# Editing a minibinder against the YcgL domain-containing protein PMI1171

A binder at this site has to cover exposed hydrophobic side chains while satisfying the arginines and amides among them. The surface, made of strands, loops and a helix, belongs to the YcgL domain-containing protein PMI1171 from Proteus mirabilis.

Target sequence: MKMICAIYRSTKRDQTYLYIEKKDDFSRIPEELLQSFGEPQFAMLLDLAQRQRLANADIEKVKQALTDQGFYLQVPPPVESMLNAYLDELKNSEKTE

Starting minibinder, 89 residues: MKKEIKKFKKLLKEVRKYIIETKKEIAEKYKEIKKLKKKISPDDNEKKEKLENLQDEYNFFKEQLKGNLQSEKNSKIFIKYLKEELKKQ

Predicted starting complex, target first:
């Protein structure tokens, strides 16, 4: 049994990818998510049925999300966003002192 | 601040795990691509399409690795920064 997904790169967000059930079918993706994701750039087709693991995601979570909601959103580790948020807090603290 | 340092150390460990797995995938795809190139003839459209898919997969994982390496670097910088701020107390 095959389980093919299509993977797209985000044009707005670094290291952000969207996995969907069928190439070019974004109908199951929340509108707000698509707006923040930007114009999808096709990356590849991947057959999940023959794989026991993915290098960058938990394959079972990906399979479950595709089944349950029709998509999986891969985001980068939040290190850069946490760093930026902390640095912004420090700038605001310095201004109020 | 010790709480935030612990969070980033946990994230760094996870990012390093992804780096290891992504490097393995890249190496495996590189070998598959070389092997298929030896077998492919000019008029074998099925194997040409398979090769294109393997190359797309290889490029995808190289992109993943580049991003994960940058995240590792930033995590180490941030942990160092927080540890220095903790010493100022």
């Amino acid at each position: 049994m095959k389980m093919i997904c299509a993977i797209y790169r985000s044009t707005k967000r670094d290291q952000t990818y969207l996995y969907i059930e069928k190439k070019d079918d974004f109908s199951r993706i929340p509108e707000e998510l698509l707006q923040s994701f930007g114009e999808p750039q096709f990356a590849m087709l991947l057959d999940l049925a023959q794989r026991q693991r993915l290098a960058n995601a938990d394959i079972e979570k990906v399979k479950q999300a595709l089944t349950d909601q029709g998509f999986y959103l891969q985001v980068p580790p939040p290190v850069e966003s946490m760093l930026n948020a902390y640095l912004d807090e420090l700038k605001n603290s310095e201004k109020t002192e | 601040m010790k709480k935030e340092i612990k969070k980033f150390k946990k994230l760094l460990k996870e990012v390093r795990k992804y780096i290891i797995e992504t490097k393995k995938e890249i190496a495996e795809k590189y070998k598959e691509i070389k092997k298929l190139k030896k077998k492919i003839s000019p008029d074998d459209n099925e194997k040409k399409e398979k090769l294109e898919n393997l190359q797309d997969e290889y490029n995808f994982f190289k992109e993943q690795l580049k991003g994960n390496l940058q995240s590792e670097k930033n995590s180490k910088i941030f942990i160092k920064y927080l540890k220095e701020e903790l010493k100022k107390q």

Every structure and outcome here was computed, and nothing was measured.

At the start, the binder's first helix touched target Val79 and Met82 and formed salt bridges with target Arg51 and Arg53. Its second helix ran from the target's strands, past loop residue Asn56, to the target helix around Tyr86. Each design was made from the running best, initially this starting sequence, and edits always refer to binder residues.

1. Tyr18Lys, Phe60Asn and Tyr81Phe were together predicted to destabilize the complex. No reliable binding pose emerged, leaving only the old contacts to interpret. Binder Phe60, in the second helix, had rested against target strand residues Ile7, Tyr17 and Met44. A small polar amide probably covers that patch poorly, although the other edits may have contributed.

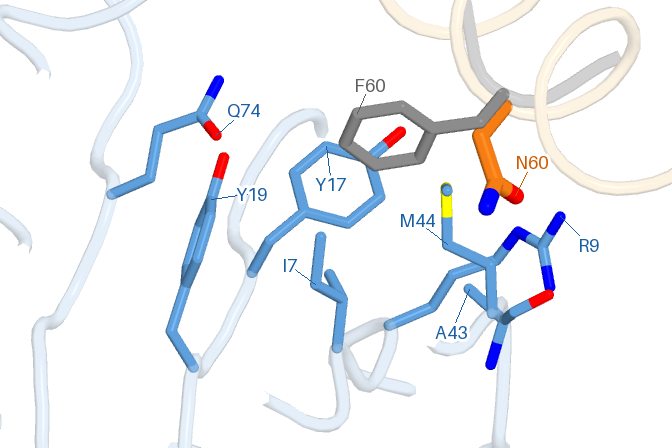
Phe60Asn laid onto the earlier pose, with the old side chain gray, the new one orange and target residues, including Ile7, Tyr17 and Met44, blue. In every panel, a dashed line is a polar contact in that particular model; some don't hold up in repeat predictions, and the text doesn't count them.

2. Glu57Leu, Gln64His and Leu82Ala, all in the second helix, were also predicted to destabilize the complex, and the binder's placement became uncertain. The original residues had, respectively, touched target Met44, hydrogen-bonded to target Gln74 and leaned on target Tyr86. Disturbing any of these could explain the result.

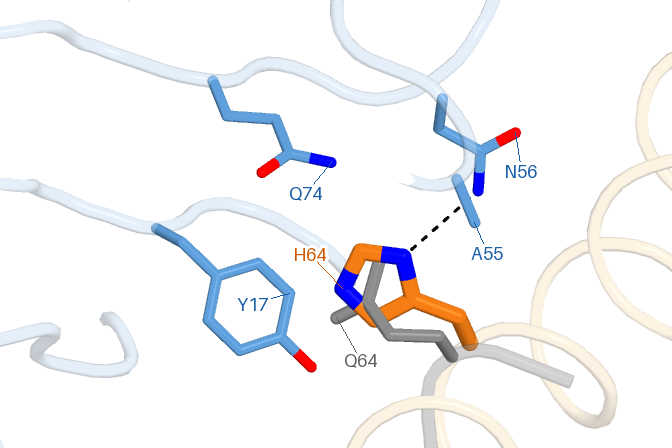
Gln64His beside target Tyr17, Asn56 and Gln74.

3. Phe8Tyr left predicted stability about the same and was not kept. Either ring at this first-helix position lay against target Val79 and Met82, suggesting that the added hydroxyl was tolerated but offered little.

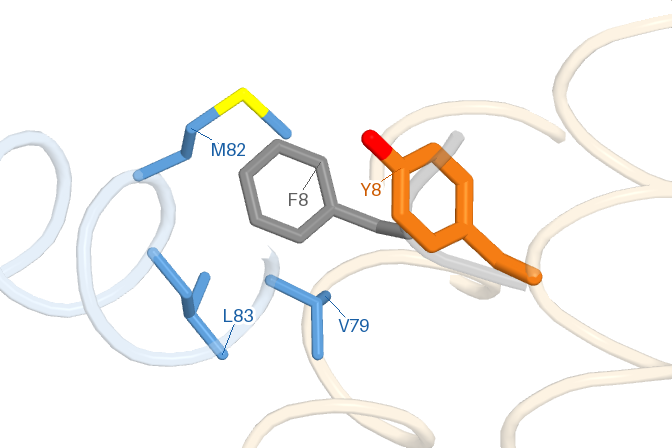
Phe8Tyr with target Val79, Met82 and Leu83.

4. Glu4Arg, Leu11Met and Tyr81Phe made no appreciable difference to predicted stability. Binder Arg4 newly reached target Tyr86 and Glu89, and Met11 extended the contact with target Val79 to Pro77, Pro78 and Met82. Binder position 81, however, lost its hold on target Tyr86 and Leu90. Gains and losses may have cancelled, and the start remained the running best.

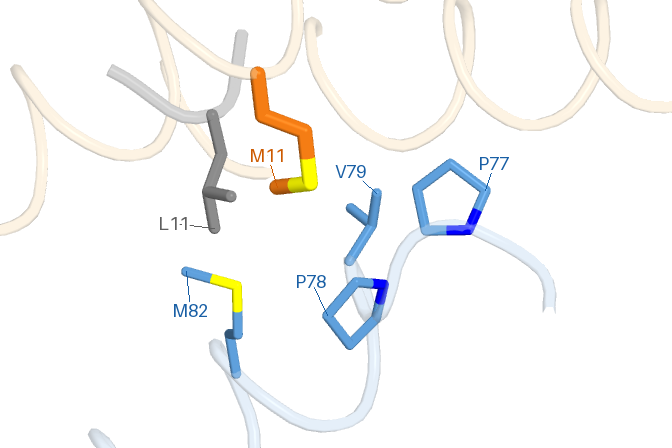
Leu11Met with target Pro77, Pro78, Val79 and Met82.

5. With Val15Leu, Glu25Phe and Ser71Lys, the complex was predicted to be destabilized, and no dependable pose was found. Binder Val15 and Ser71 had made little or no contact, whereas Glu25 had paired with target Arg51. Phenylalanine cannot form that salt bridge, which is one possible cause.

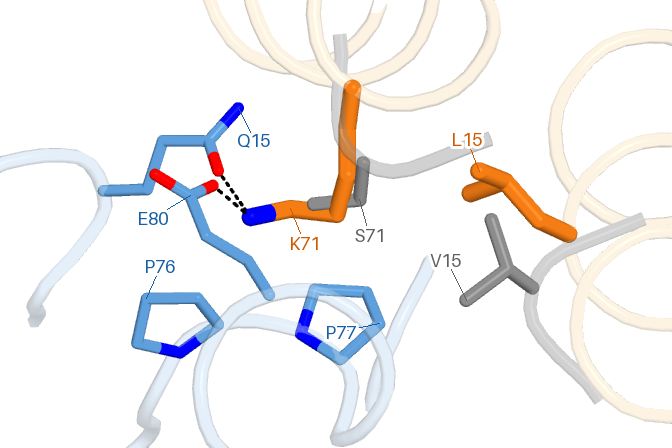
Ser71Lys and Val15Leu near target Gln15, Pro76, Pro77 and Glu80.

6. Gln64Ser alone was predicted to destabilize the complex, leaving the pose unresolved. The binder's glutamine had hydrogen-bonded to target Gln74. Serine is also polar but much shorter, so reach probably matters here.

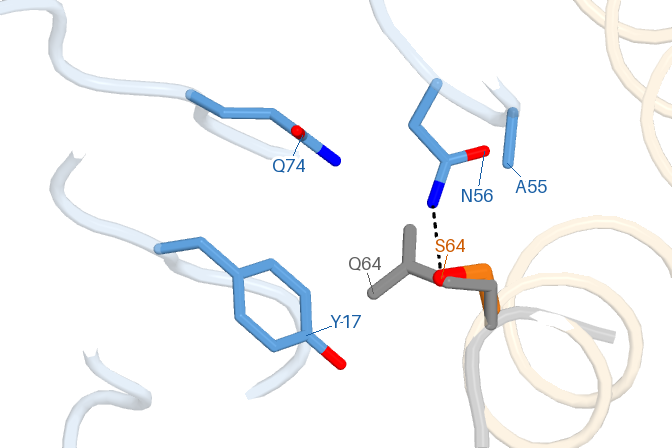
Gln64Ser with target Tyr17, Asn56 and Gln74.

7. The combination of Phe60Lys, Asn74Glu and Leu82Val was predicted to destabilize the complex and gave no trustworthy pose. As in design 1, the binder lost the ring covering target Ile7, Tyr17 and Met44. That fits a preference for a hydrophobic group, though neither design isolated it, and shortening binder Leu82 beside target Tyr86 could also have mattered.

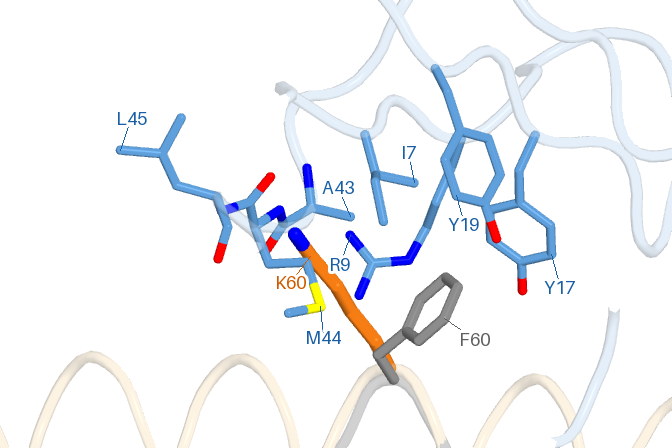
Phe60Lys laid onto the earlier pose, near target Ile7, Tyr17 and Met44.

8. Glu21Phe, Asp56Asn and Tyr81Leu were predicted to stabilize the complex, and this design became the running best. In the first helix, position 21 traded a salt bridge with target Arg53 for packing along Arg53, Leu54 and Ala55. Binder position 56 still only grazed the target, and Leu81 retained target Tyr86 but not Leu90. Elsewhere, binder Thr22 and Phe61 settled against target Ala55, and binder Ile77 against target Leu83. Better coverage of the loop is a plausible explanation, but the credit belongs to the set.

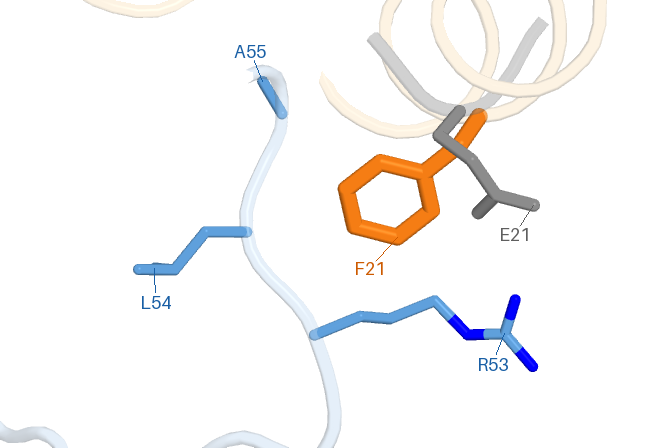
Glu21Phe beside target Arg53, Leu54 and Ala55.

9. Tyr18Asp was predicted to stabilize the complex further and was carried forward. The first-helix tyrosine had lain against target Ala55 and Asn56. Aspartate kept the Ala55 contact and formed a salt bridge with target Arg53, while binder Gln64 gained packing against target Tyr17. The edit probably helped by giving Arg53 an acidic partner again after the removal of binder Glu21.

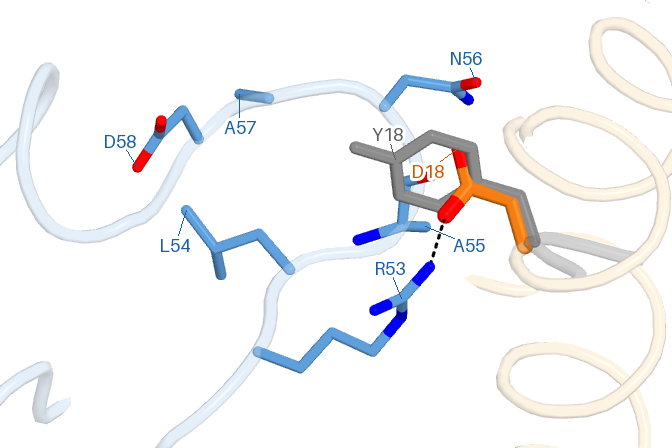
Tyr18Asp with target Arg53, Ala55 and Asn56.

10. Glu25Asp, Asn56Leu and Glu57Trp were predicted to destabilize the complex greatly, and the binder could not be placed reliably. Both glutamates had formed salt bridges with target Arg51. Shortening one and replacing the other with a bulky ring may have left that arginine poorly paired.

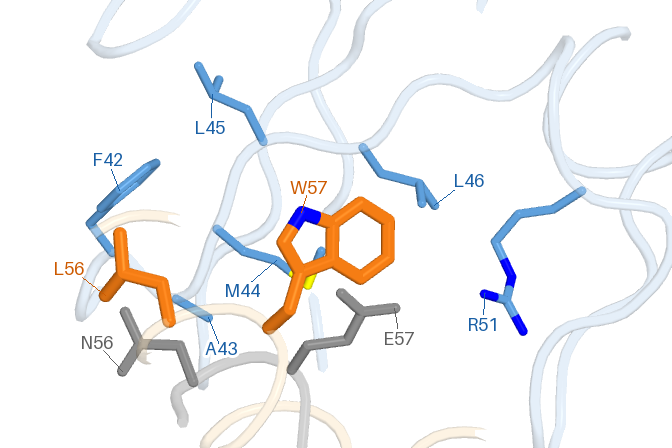
Glu57Trp and Asn56Leu near target Phe42, Met44 and Arg51.

11. Phe8Tyr, Phe61Trp and Asn74Tyr were predicted to stabilize the complex, giving a new running best. Binder Tyr74 lay against target Val79 and Glu80, where asparagine had met Val79 and Leu83. Binder Tyr8 kept only target Met82, and Trp61 merely brushed target Arg51 and Ala55, against which phenylalanine had packed. Binder Gln64 lost its packing with target Tyr17, but polar links appeared from binder Glu14 to target Arg53, Asp18 to the backbone of target Asn56, and Gln70 to target Gln15. The benefit may therefore reflect a wider adjustment of the interface.

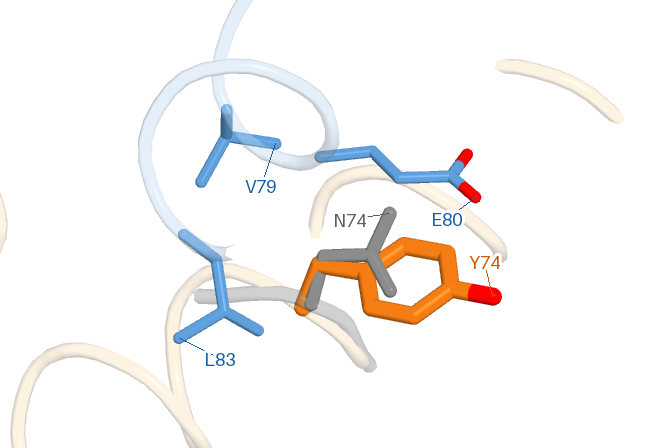
Asn74Tyr with target Val79, Glu80 and Leu83.

12. For Phe21Lys, Glu63Asn and Ser75Ile, the prediction was a large destabilization with no credible pose. Lysine put a positive charge where the binder's ring had met target Arg53. Binder Glu63 had held a salt bridge to target Arg9 and a hydrogen bond to target Tyr17. Either edit could have spoiled the charge match.

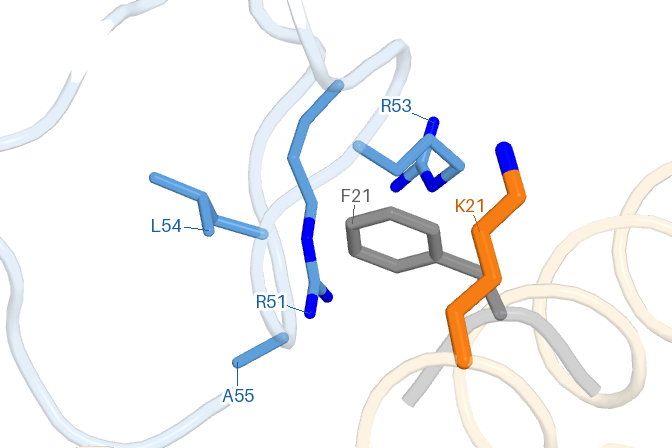
Phe21Lys near target Arg51, Arg53, Leu54 and Ala55.

13. Asp18Tyr, Phe21Glu and Phe78Met were predicted to destabilize the complex severely. Binder Tyr18 kept only target Ala55, and Glu21 scarcely reached target Arg53, which also lost binder Glu14 and lay near the like charge of binder Lys17. Binder Met78 held target Met82 and Leu83, but both it and binder Leu82 lost target Tyr86. The damage thus seemed to involve both loop and helix.

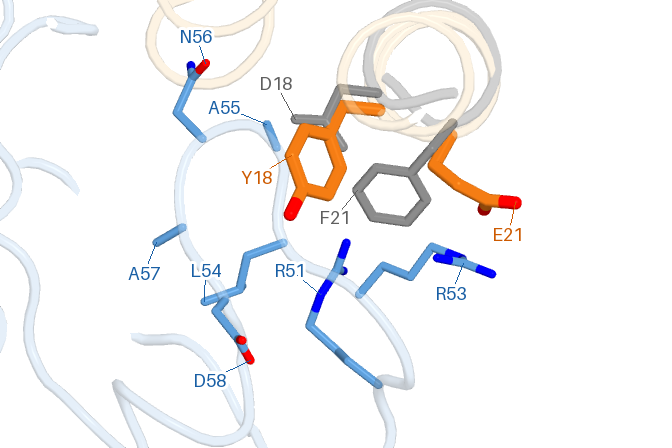
Asp18Tyr and Phe21Glu with target Arg53, Leu54, Ala55 and Asn56.

14. After Ser75Ala, predicted stability was essentially unchanged, and the running best stood. Both small side chains only skimmed target Val79 from the second helix, so the hydroxyl appeared to contribute little.

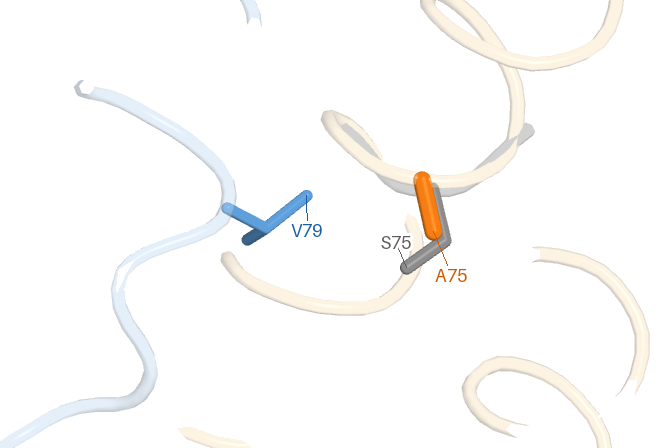
Ser75Ala beside target Val79.

15. Lys17Glu was predicted to be about neutral and was not adopted. An acid near target Arg53 might look attractive, but this first-helix position hardly touched it with either charge. Binder Glu14 also lost its salt bridge to that arginine, without an evident net cost.

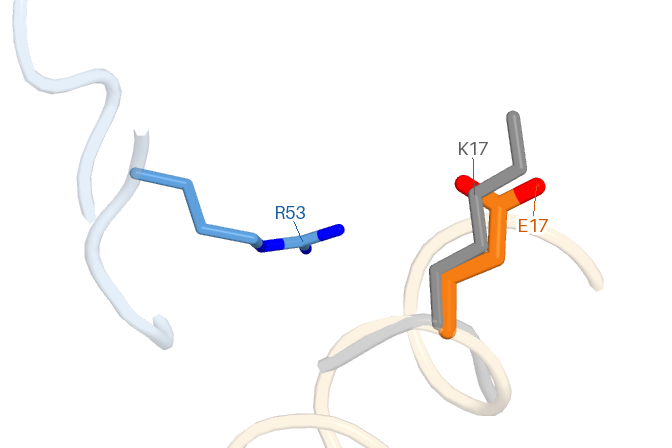
Lys17Glu beside target Arg53.

16. Glu25Thr, Tyr74Ser and Ser75Asn were predicted to destabilize the complex. Binder Thr25 offered target Arg51 a hydrogen bond in place of a salt bridge, Ser74 kept target Val79 but lost Glu80, and Asn75 made no lasting contact. Links from binder Glu57 to target Arg51, Asp18 to target Asn56 and Phe21 to target Leu54 also disappeared. New packing by binder Trp61 against target Met44, Leu46 and Arg51 apparently did not compensate.

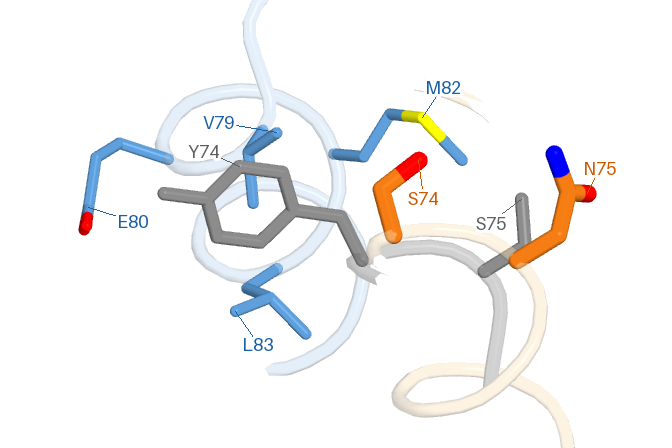
Tyr74Ser and Ser75Asn with target Val79, Glu80, Met82 and Leu83.

17. Glu25Tyr, Gln64Phe and Asn68Ser were predicted to destabilize the complex strongly, with no well-defined pose. Binder Gln64 had hydrogen-bonded to target Tyr17, Asn56 and Gln74, and binder Asn68 to target Asn56. A phenyl ring cannot replace the amide's bonds, which fits design 6, though losing an acid beside target Arg51 may also have counted.

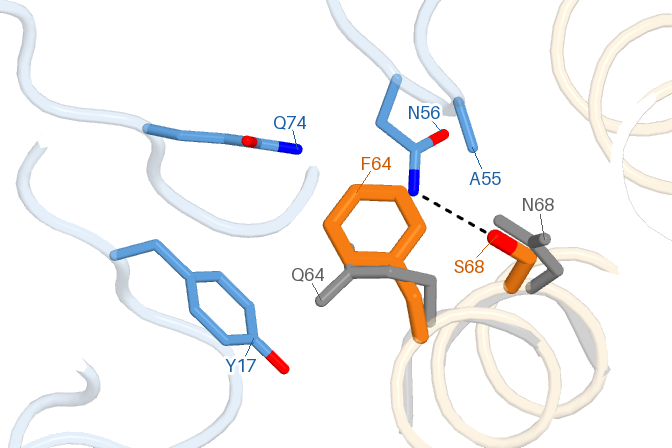
Gln64Phe and Asn68Ser near target Tyr17, Asn56 and Gln74.

The best overall was design 11, with a confidently modelled interface and a complex predicted to be far more stable than the starting one. It carried Phe8Tyr, Tyr18Asp, Glu21Phe, Asp56Asn, Phe61Trp, Asn74Tyr and Tyr81Leu.

Final sequence: MKKEIKKYKKLLKEVRKDIIFTKKEIAEKYKEIKKLKKKISPDDNEKKEKLENLQNEYNFWKEQLKGNLQSEKYSKIFIKLLKEELKKQ

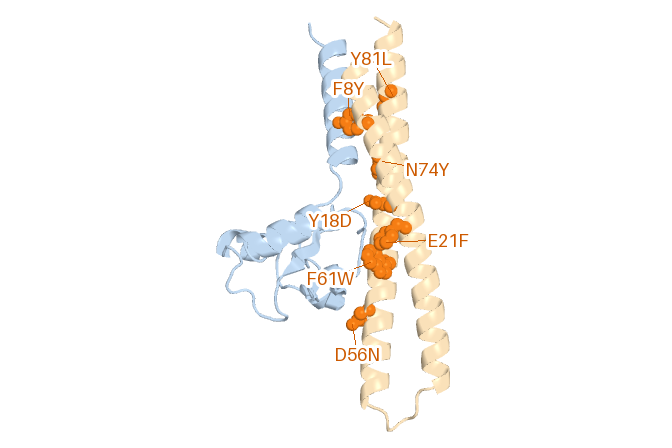
The whole final complex, with the target pale blue, the binder pale orange and side chains that differ from the start as orange spheres.

Along the target loop from Arg51 to Ala55, the predictions favored acids surrounding an aromatic ring: binder Glu14 and Asp18 for target Arg53, binder Glu25 and Glu57 for target Arg51, and binder Phe21 lying along the loop. Over the strands, they favored a hydrophobic ring at binder position 60 and an acid at 63 facing target Arg9. Nearby, the amides of binder Gln64 and Asn68 supplied hydrogen bonds. The target helix was covered by aromatic and aliphatic side chains at binder positions 8, 74, 77, 78, 81 and 82.

Single edits supported Asp18 and Gln64 directly, while the other preferences rested on combined edits or modelled contacts. On that evidence, the predictions favored keeping binder position 64 long and polar, avoiding polar residues at 60 and charged ones at 21, and leaving the target's arginines their acidic partners.